The target is acetyl-CoA carboxylase from Paucilactobacillus nenjiangensis, possibly a single domain of it.

Target sequence: MEETVLTKKVEEDSEIILTRLKVLFKPKSQHRYHIDVVNNIYGKSYNFFFDVYHDKKRERSYPLHSIFNYKIEYLEQVLKLVKQETNLSMAFRGFEGQKWTSGKLIQRKDTHDSQSKG

Starting minibinder: MEEAREFLEIYIKYFLKFIEDIDDEARAKYQLEDLAEKLGKATDAEELKEVLKPLIEIMEELKKKFKGNPDVEEFLKMLIKFLEALEEEQ

Predicted starting complex, target first:
């Protein structure tokens, strides 16, 4: 019962992120896009932003969603679903010194395979 | 306190990138840039709170100006959660 409720919440969080991303992501030449995941340690949340960068214009940022289940395992489940549907690179801010459940350090930049040779 | 300051620096940075899309008067932008400078100089919790008070006022003004804007509401939600956590650490 609780596992089913958590699975639905993970899917709901990921769907909100993806839906907002589809509204905001309109690929244009000379534009770069990435997702920022910010660790709000004080507020106990993970805040997602969509960043748009253009060489001749200022960066723009739009909020995607906030996850209030403040467990790295939960974040990993949401990220797994998001990464299945988007190739955008992700940056992780405020996670310095923290580790994924695998024990690997959380890198500030998480390169998606389709955007880098690998 | 370092974690709180780091979050607020990031928060203001992302909010500045957002606000240029919706605030043609640049008033909020100037106020936020001033707060970012003060935040970078803050050395204790009291100085941090002196940045938070004007930040809350800016957000409430923007909430009224852009009533129903989900992006403004999301930024406000983030700030409220931060404030609740800050008060609990008292």
């Amino acid at each position: 019962m609780e596992e089913t409720v958590l699975t639905k919440k993970v899917e709901e969080d990921s769907e909100i992120i993806l839906t907002r991303l589809k509204v905001l992501f309109k690929p244009k030449s000379q534009h770069r896009y990435h997702i920022d995941v910010v660790n709000n340690i004080y507020g106990k949340s993970y805040n997602f932003f969509f960043d748009v960068y253009h060489d001749k214009k200022r960066e723009r940022s739009y909020p995607l969603h906030s996850i209030f289940n403040y467990k790295i395992e939960y974040l990993e489940q949401v990220l797994k679903l998001v990464k299945q549907e988007t190739n955008l690179s992700m940056a992780f801010r405020g996670f310095e010194g923290q580790k994924w459940t695998s024990g690997k350090l959380i890198q500030r930049k998480d390169t998606h395979d389709s955007q880098s040779k690998g | 306190m370092e974690e709180a300051r780091e979050f607020l620096e990031i928060y203001i940075k992302y909010f500045l990138k957002f606000i240029e899309d919706i605030d043609d008067e640049a008033r909020a932008k100037y106020q936020l840039e001033d707060l970012a400078e003060k935040l970078g100089k803050a050395t204790d919790a009291e100085e941090l709170k002196e940045v938070l008070k004007p930040l809350i006022e800016i957000m409430e003004e923007l909430k009224k100006k852009f009533k129903g804007n989900p992006d403004v509401e999301e930024f406000l939600k983030m700030l409220i959660k931060f404030l609740e956590a800050l008060e609990e650490e008292q």

All structures and outcomes here were computed, and none has been tested by experiment.

## Design 1: E20V

With E20V, predicted binding was weaker than for the starting design, the first parent. Glu20, in the binder's first helix, had lain against target Arg58 and formed salt bridges with Arg58 and Arg60. Valine cannot pair with arginine in this way, which may have mattered, but the variant had no reliable pose to inspect.

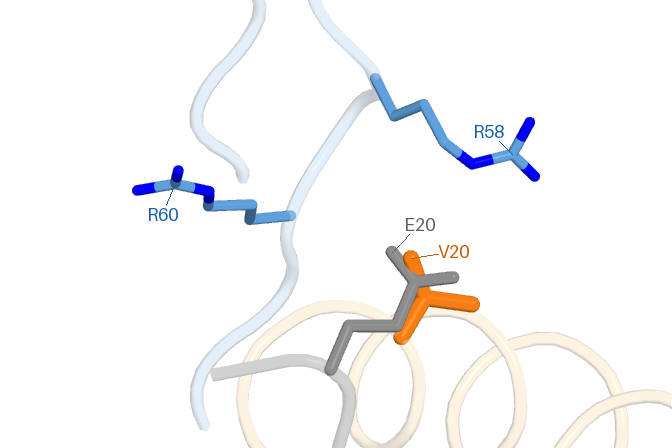
E20V beside target Arg58 and Arg60, with the old side chain in gray, the new one in orange and target residues in blue. In every panel, a dashed line is a polar contact in that particular model; the text goes by what most predictions agree on, which may be fewer bonds.

## Design 2: A4M+F18S+D71E

A4M+F18S+D71E gave a large predicted loss. In the binder's helix 1, Ala4 had touched target Tyr42 and Phe18 had met target Tyr62. In helix 4, Asp71 had paired with target Arg20 and rested on Pro63. Removing a ring or lengthening an acid could have disturbed the fit, but the new pose was uncertain and the mutations could not be judged separately.

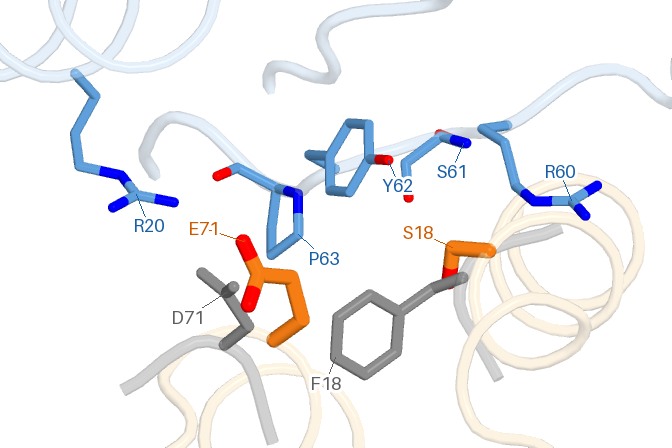
D71E and F18S, laid onto the parent's pose, near target Arg20, Tyr62 and Pro63.

## Design 3: F7N

F7N was strongly disfavored by the calculation. The binder's Phe7 had extended from helix 1 onto target Val38 and Asn40. Asparagine is smaller and polar, so it probably covered this surface poorly, although the model could not place the variant with confidence.

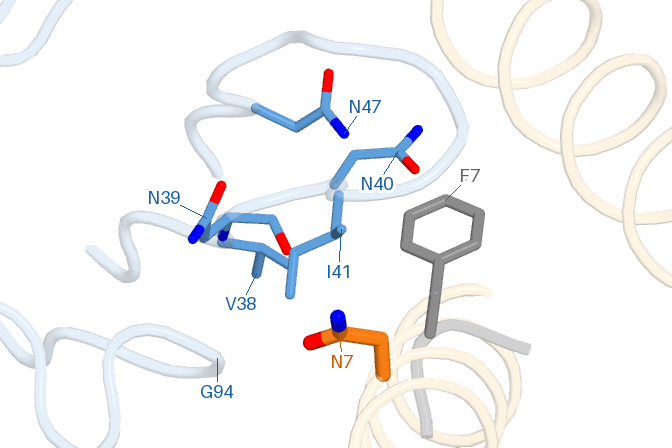
F7N near target Val38, Asn39 and Asn40.

## Design 4: K17A

The K17A variant was predicted to bind worse. Binder Lys17 had run along target Glu59, Arg60 and Ser61, making a salt bridge with Glu59. Alanine removed both reach and charge, and with no dependable pose it was unclear which mattered.

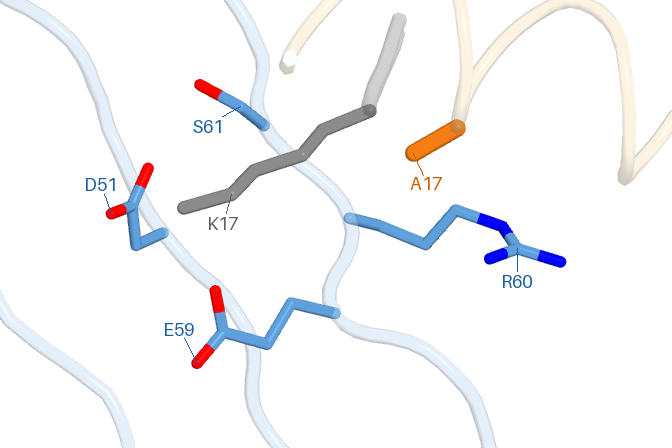
K17A, laid onto the parent's pose, beside target Glu59, Arg60 and Ser61.

## Design 5: F7N+E74N

F7N+E74N led to a predicted loss. Besides removing the binder's ring from target Val38 and Asn40, it shortened Glu74 in helix 4, which had touched target Pro63 and hydrogen-bonded to Ser66. The drop was smaller than with F7N alone, but neither pose was reliable enough to explain why.

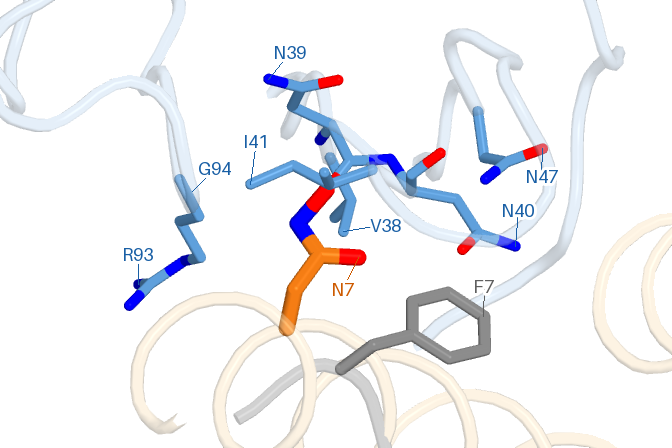
F7N with target Val38, Asn40 and Asn47.

## Design 6: F82H

Predicted binding weakened with F82H. Phe82 belonged to a group of helix 4 residues, including Ala85 and Leu86, gathered around Tyr42 in a target loop. Histidine keeps a ring but is smaller and more polar, perhaps a poorer partner for tyrosine. Its placement remained uncertain.

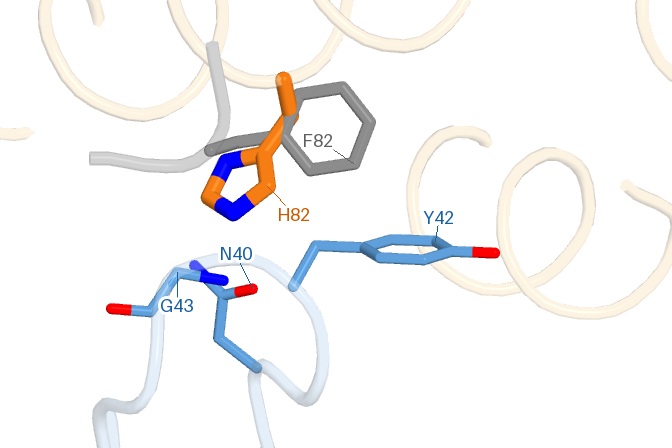
F82H next to target Asn40, Tyr42 and Gly43.

## Design 7: Y14K

Y14K produced a predicted gain and became the new parent. In the binder's helix 1, Tyr14 had hydrogen-bonded to target Asp36 and Arg93 while also touching Val38 and Phe49. Lys14 stayed against Asp36 and Phe49 and formed salt bridges with Asp36 and Asp51.

Lysine combines a hydrocarbon stem with a charged tip, which suits an aromatic ring flanked by acids. That pairing apparently outweighed the lost tyrosine contacts and the nearby positive charge of target Arg93. Binder Ile10 also reached Arg93, while binder Lys13 was no longer close to it.

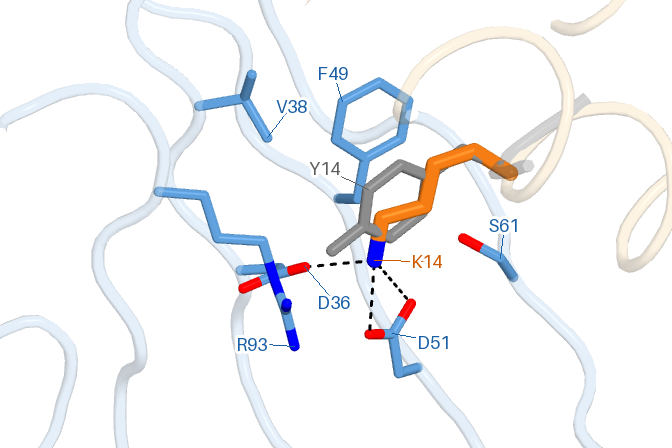
Y14K among target Asp36, Phe49, Asp51 and Arg93.

## Design 8: F7N

On the Lys14 parent, F7N was predicted to bind worse. Binder Asn7 gave up the ring's contacts with target Val38 and Asn40 and hydrogen-bonded to the backbone of Asn39. Binder Tyr11 now met target Val38, Asn40 and Asn47. Neither addition seemed to repay the loss of phenylalanine.

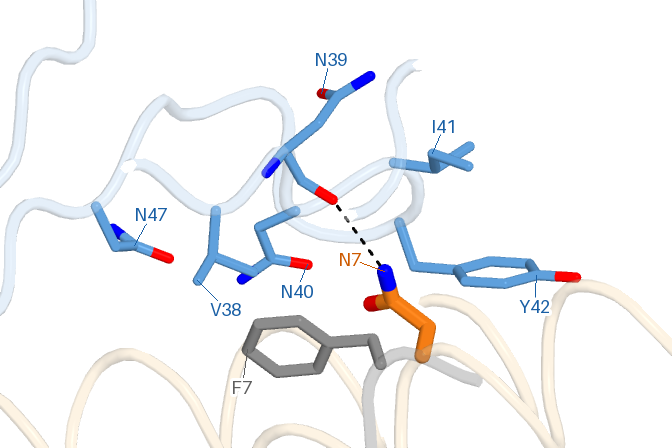
F7N alongside target Val38, Asn39, Asn40 and Asn47.

## Design 9: E60K

The calculation heavily disfavored E60K. Binder Glu60, in helix 3, had no lasting contact with the target, and the variant's pose was unresolved, so contacts did not explain the result. Reversing the charge might have disturbed the binder's own helices or its overall attraction to an arginine-bearing surface.

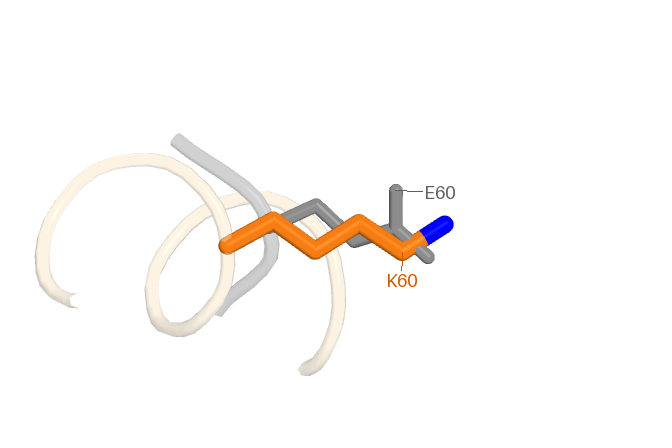
E60K, with no target residue close enough to be drawn.

## Design 10: E20Q

A large predicted loss followed E20Q. Glutamine has nearly the shape of glutamate but cannot make the salt bridges that binder Glu20 had formed with target Arg58 and Arg60. As with E20V, no trustworthy pose emerged. Together, the results suggested that the charge was useful in these early parents.

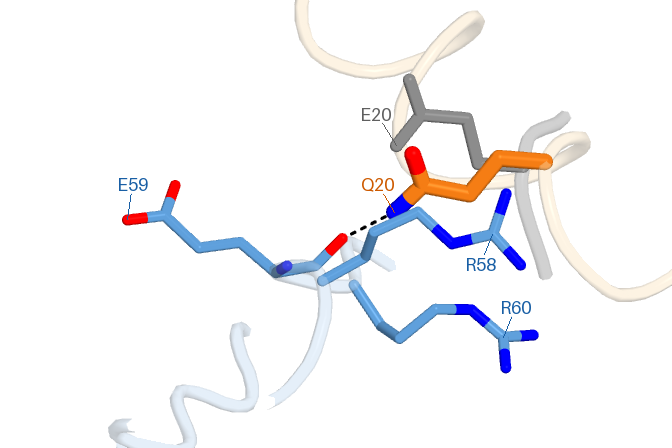
E20Q near target Arg58, Glu59 and Arg60.

## Design 11: Y11F+K17Y+E74F

Y11F+K17Y+E74F was predicted to bind better, and all three mutations were carried forward. Binder position 11 had no consistent target contact before or after. Tyr17 lay along target Glu59, Arg60 and Ser61 as lysine had, without the salt bridge. Phe74 gave up a hydrogen bond to target Ser66 but spread across Phe49, Pro63, His65 and Ser66.

Elsewhere, binder Phe18 reached target Pro63, and binder Met78 gained contact with Val38 and a backbone hydrogen bond to Asn40, while binder Phe7 left Val38. Covering a largely nonpolar patch with Phe74 was a plausible source of the gain, but no mutation was tested alone.

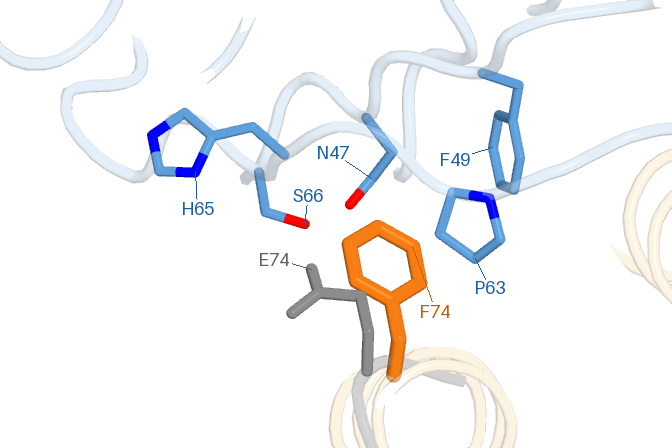
E74F against target Phe49, Pro63, His65 and Ser66.

## Design 12: Y17N

With Y17N, predicted binding was stronger again, making this the parent. Binder Asn17 kept the contacts with target Glu59, Arg60 and Ser61 and added a hydrogen bond between its backbone and that of Ser61. A compact side chain may have let the helix settle closer to this strand. Smallness alone seemed insufficient, since alanine had been disfavored in an earlier parent.

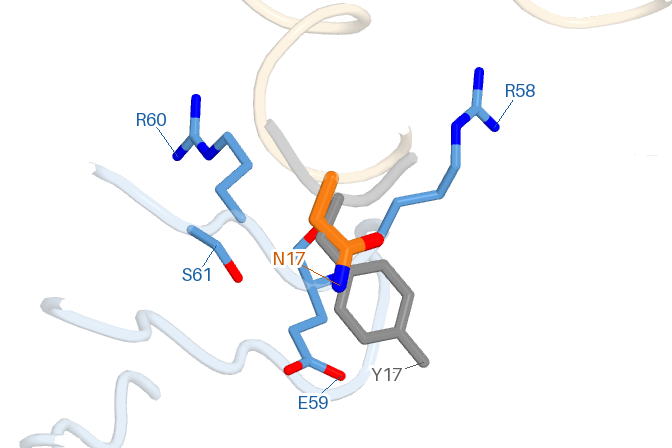
Y17N along target Glu59, Arg60 and Ser61.

## Design 13: F7N

In this parent, F7N caused a large predicted loss. Binder Phe7 had rested on target Asn40, whereas Asn7 touched Ile41 and hydrogen-bonded to the backbones of Asn39 and Ile41. Binder Phe11 picked up target Val38 and Asn40, and binder Met78 lost Val38. New hydrogen bonds need not help, because polar groups must give up their bonds to water to form them.

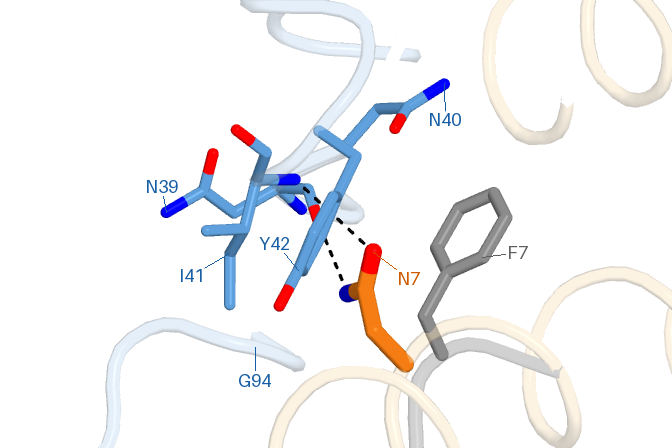
F7N beside target Asn39, Asn40 and Ile41.

## Design 14: K13H+F18L

K13H+F18L was disfavored by the calculation. Binder Lys13 had only grazed target Glu59, and His13 hydrogen-bonded to it. Leu18 met target Tyr62 instead of Pro63, where the phenylalanine had been.

Binder Lys14 reached target Ser61, and binder Asn17 traded its backbone-to-backbone bond with Ser61 for a different hydrogen bond to that residue. Binder Met78 lost target Val38. The helices may have sat less snugly, though either mutation could have been responsible.

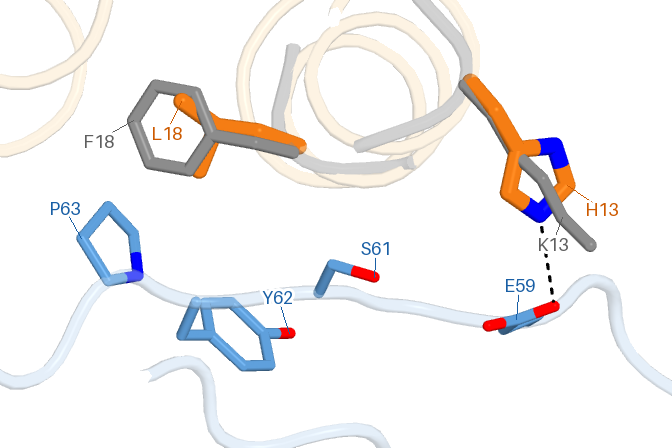
F18L and K13H near target Glu59, Ser61, Tyr62 and Pro63.

## Design 15: E20V+K77I

The calculation favored E20V+K77I, which became the next parent. Binder Val20 still touched target Arg58, without glutamate's salt bridge. In helix 4, Lys77 had leaned on target Phe68, whereas Ile77 made no persistent target contact.

These contacts did not explain the gain, and neither mutation could be credited alone. E20V had been disfavored in the starting design, but by now Glu20 no longer paired with target Arg60, so its charge may have been cheaper to lose.

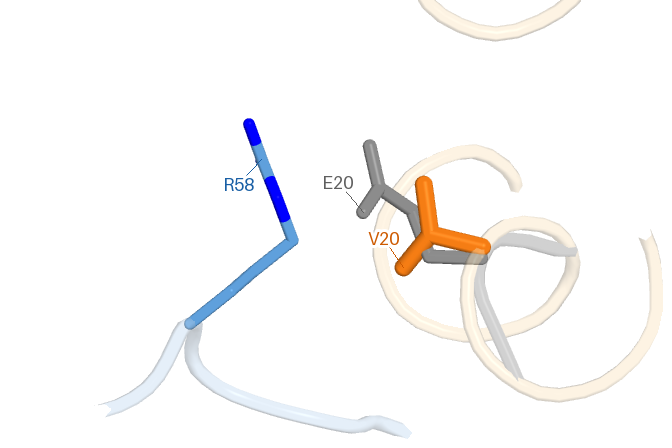
E20V next to target Arg58.

## Design 16: V20A+F75M+E89A

Predicted binding was much weaker with V20A+F75M+E89A. Binder Ala20 still met target Arg58. In helix 4, Met75 kept target Pro63 but lost the contact Phe75 had made with Phe49, and Ala89 only brushed target Tyr42, on which Glu89 had rested.

Binder Phe74 also lost target Phe49 and His65, and binder Glu33 lost its salt bridge with Arg58. Helix 1 gained contacts with target Val38, Ile41 and Ser61. Loosening of the aromatic cluster around target Phe49 was a plausible cause, though the mutations were not separated.

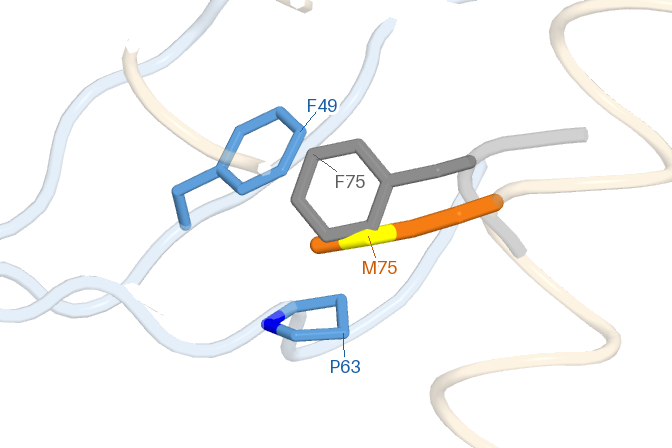
F75M beside target Phe49 and Pro63.

## Design 17: A4M

A4M left predicted binding about the same, and the parent was kept. Binder Met4 touched target Tyr42 just as alanine had, and the longer chain found no new partner. This tolerance hinted that the loss in design 2 had come from F18S or D71E, although the parent there was different.

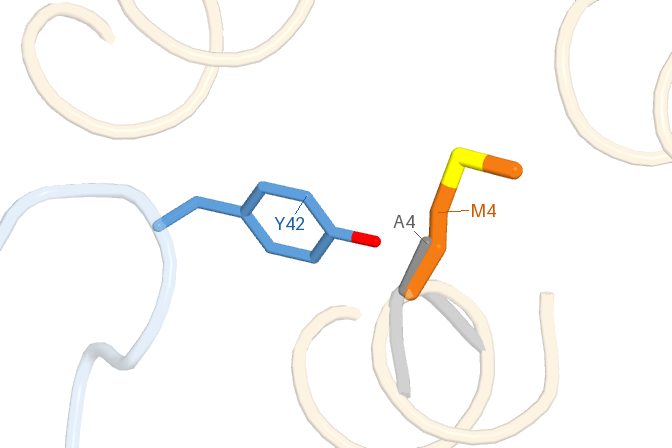
A4M next to target Tyr42.

## Design 18: M78V

The M78V variant was predicted to bind worse. From helix 4, Met78 had reached target Val38, Asn47 and Phe49 and made a backbone hydrogen bond to Asn40. Val78 only skimmed target Asn40, Asn47 and Ser66, although binder Phe7 regained Val38. Valine was probably too short to fill the space, and its branched shape is also less suited to a helix.

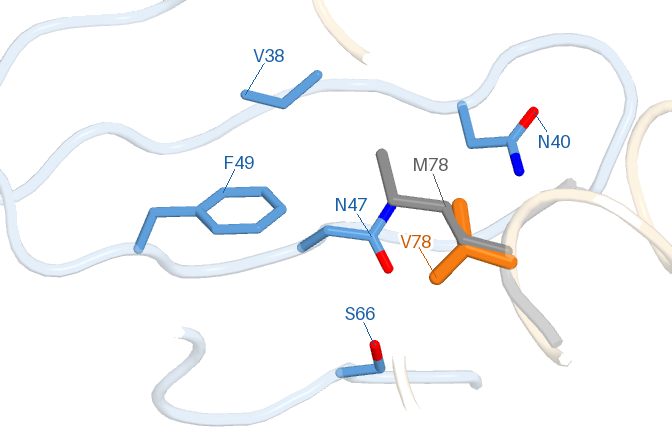
M78V among target Val38, Asn40, Asn47 and Phe49.

## Design 19: F7N+M78V

F7N+M78V also gave a predicted loss. Binder Asn7 exchanged the ring's contact with target Asn40 for contact with Ile41 and hydrogen bonds to the Asn39 and Ile41 backbones. Val78 lost methionine's contacts and only grazed target Asn40.

Binder Phe11 now covered target Val38, Asn40 and Asn47, apparently without making up the difference. Binder Phe74 lost target His65, and binder Glu33 and Lys29 both lost their proximity to target Arg58.

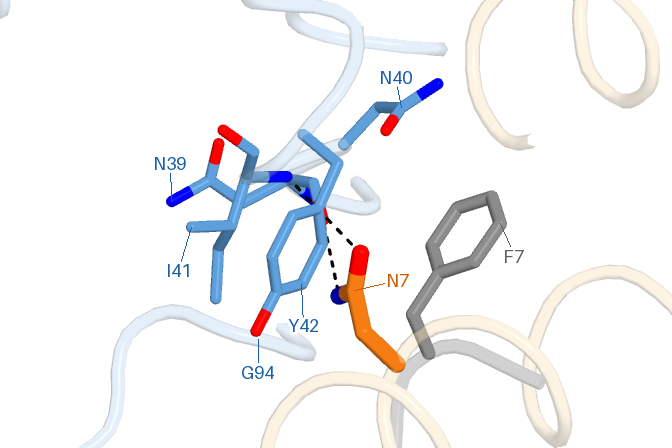
F7N near target Asn39, Asn40, Ile41 and Tyr42.

## What the predictions favor

Design 15 was the best overall, with a confidently modelled interface and far stronger predicted binding than the start. It carried Y11F+Y14K+K17N+E20V+E74F+K77I.

Final sequence: MEEAREFLEIFIKKFLNFIVDIDDEARAKYQLEDLAEKLGKATDAEELKEVLKPLIEIMEELKKKFKGNPDVEFFLIMLIKFLEALEEEQ

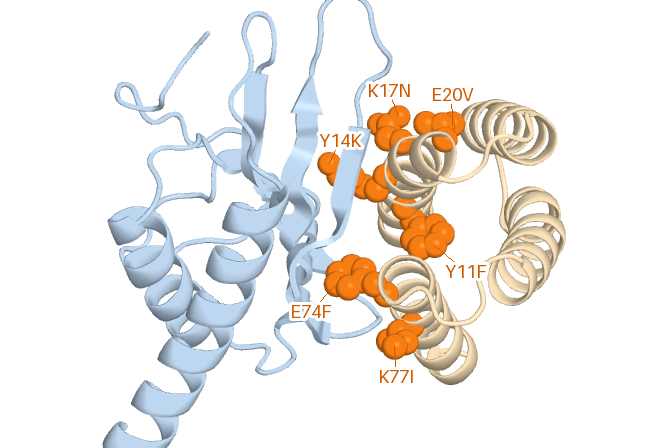
The final complex, with the target in pale blue, the binder in pale orange and the side chains that differ from the start as orange spheres.

The predictions favored an interface carried by binder helices 1 and 4, with large nonpolar side chains at its center: Phe74 and Phe75 over target Phe49 and Pro63, Met78 reaching Val38 and Phe49, Phe7 on Asn40, and Phe82 on Tyr42. Binder Phe18 also met target Pro63. Support for positions 7, 78 and 82 came from single mutations, while that for 18, 74 and 75 came from combinations.

Among polar residues, the calculation favored binder Lys14 between target Asp36 and Asp51, and a compact Asn17 beside Ser61. The best design also paired binder Lys13 with target Glu59, and binder Asp21, Glu33 and Asp71 with target Arg60, Arg58 and Arg20, respectively, though none of these residues was tested alone. Binder position 4 tolerated alanine or methionine, and the preference at 20 depended on the accompanying mutations.

The predictions argued against shrinking the central nonpolar residues or making them polar, even for new hydrogen bonds, and against stripping binder position 17 to alanine or reversing the charge of binder Glu60.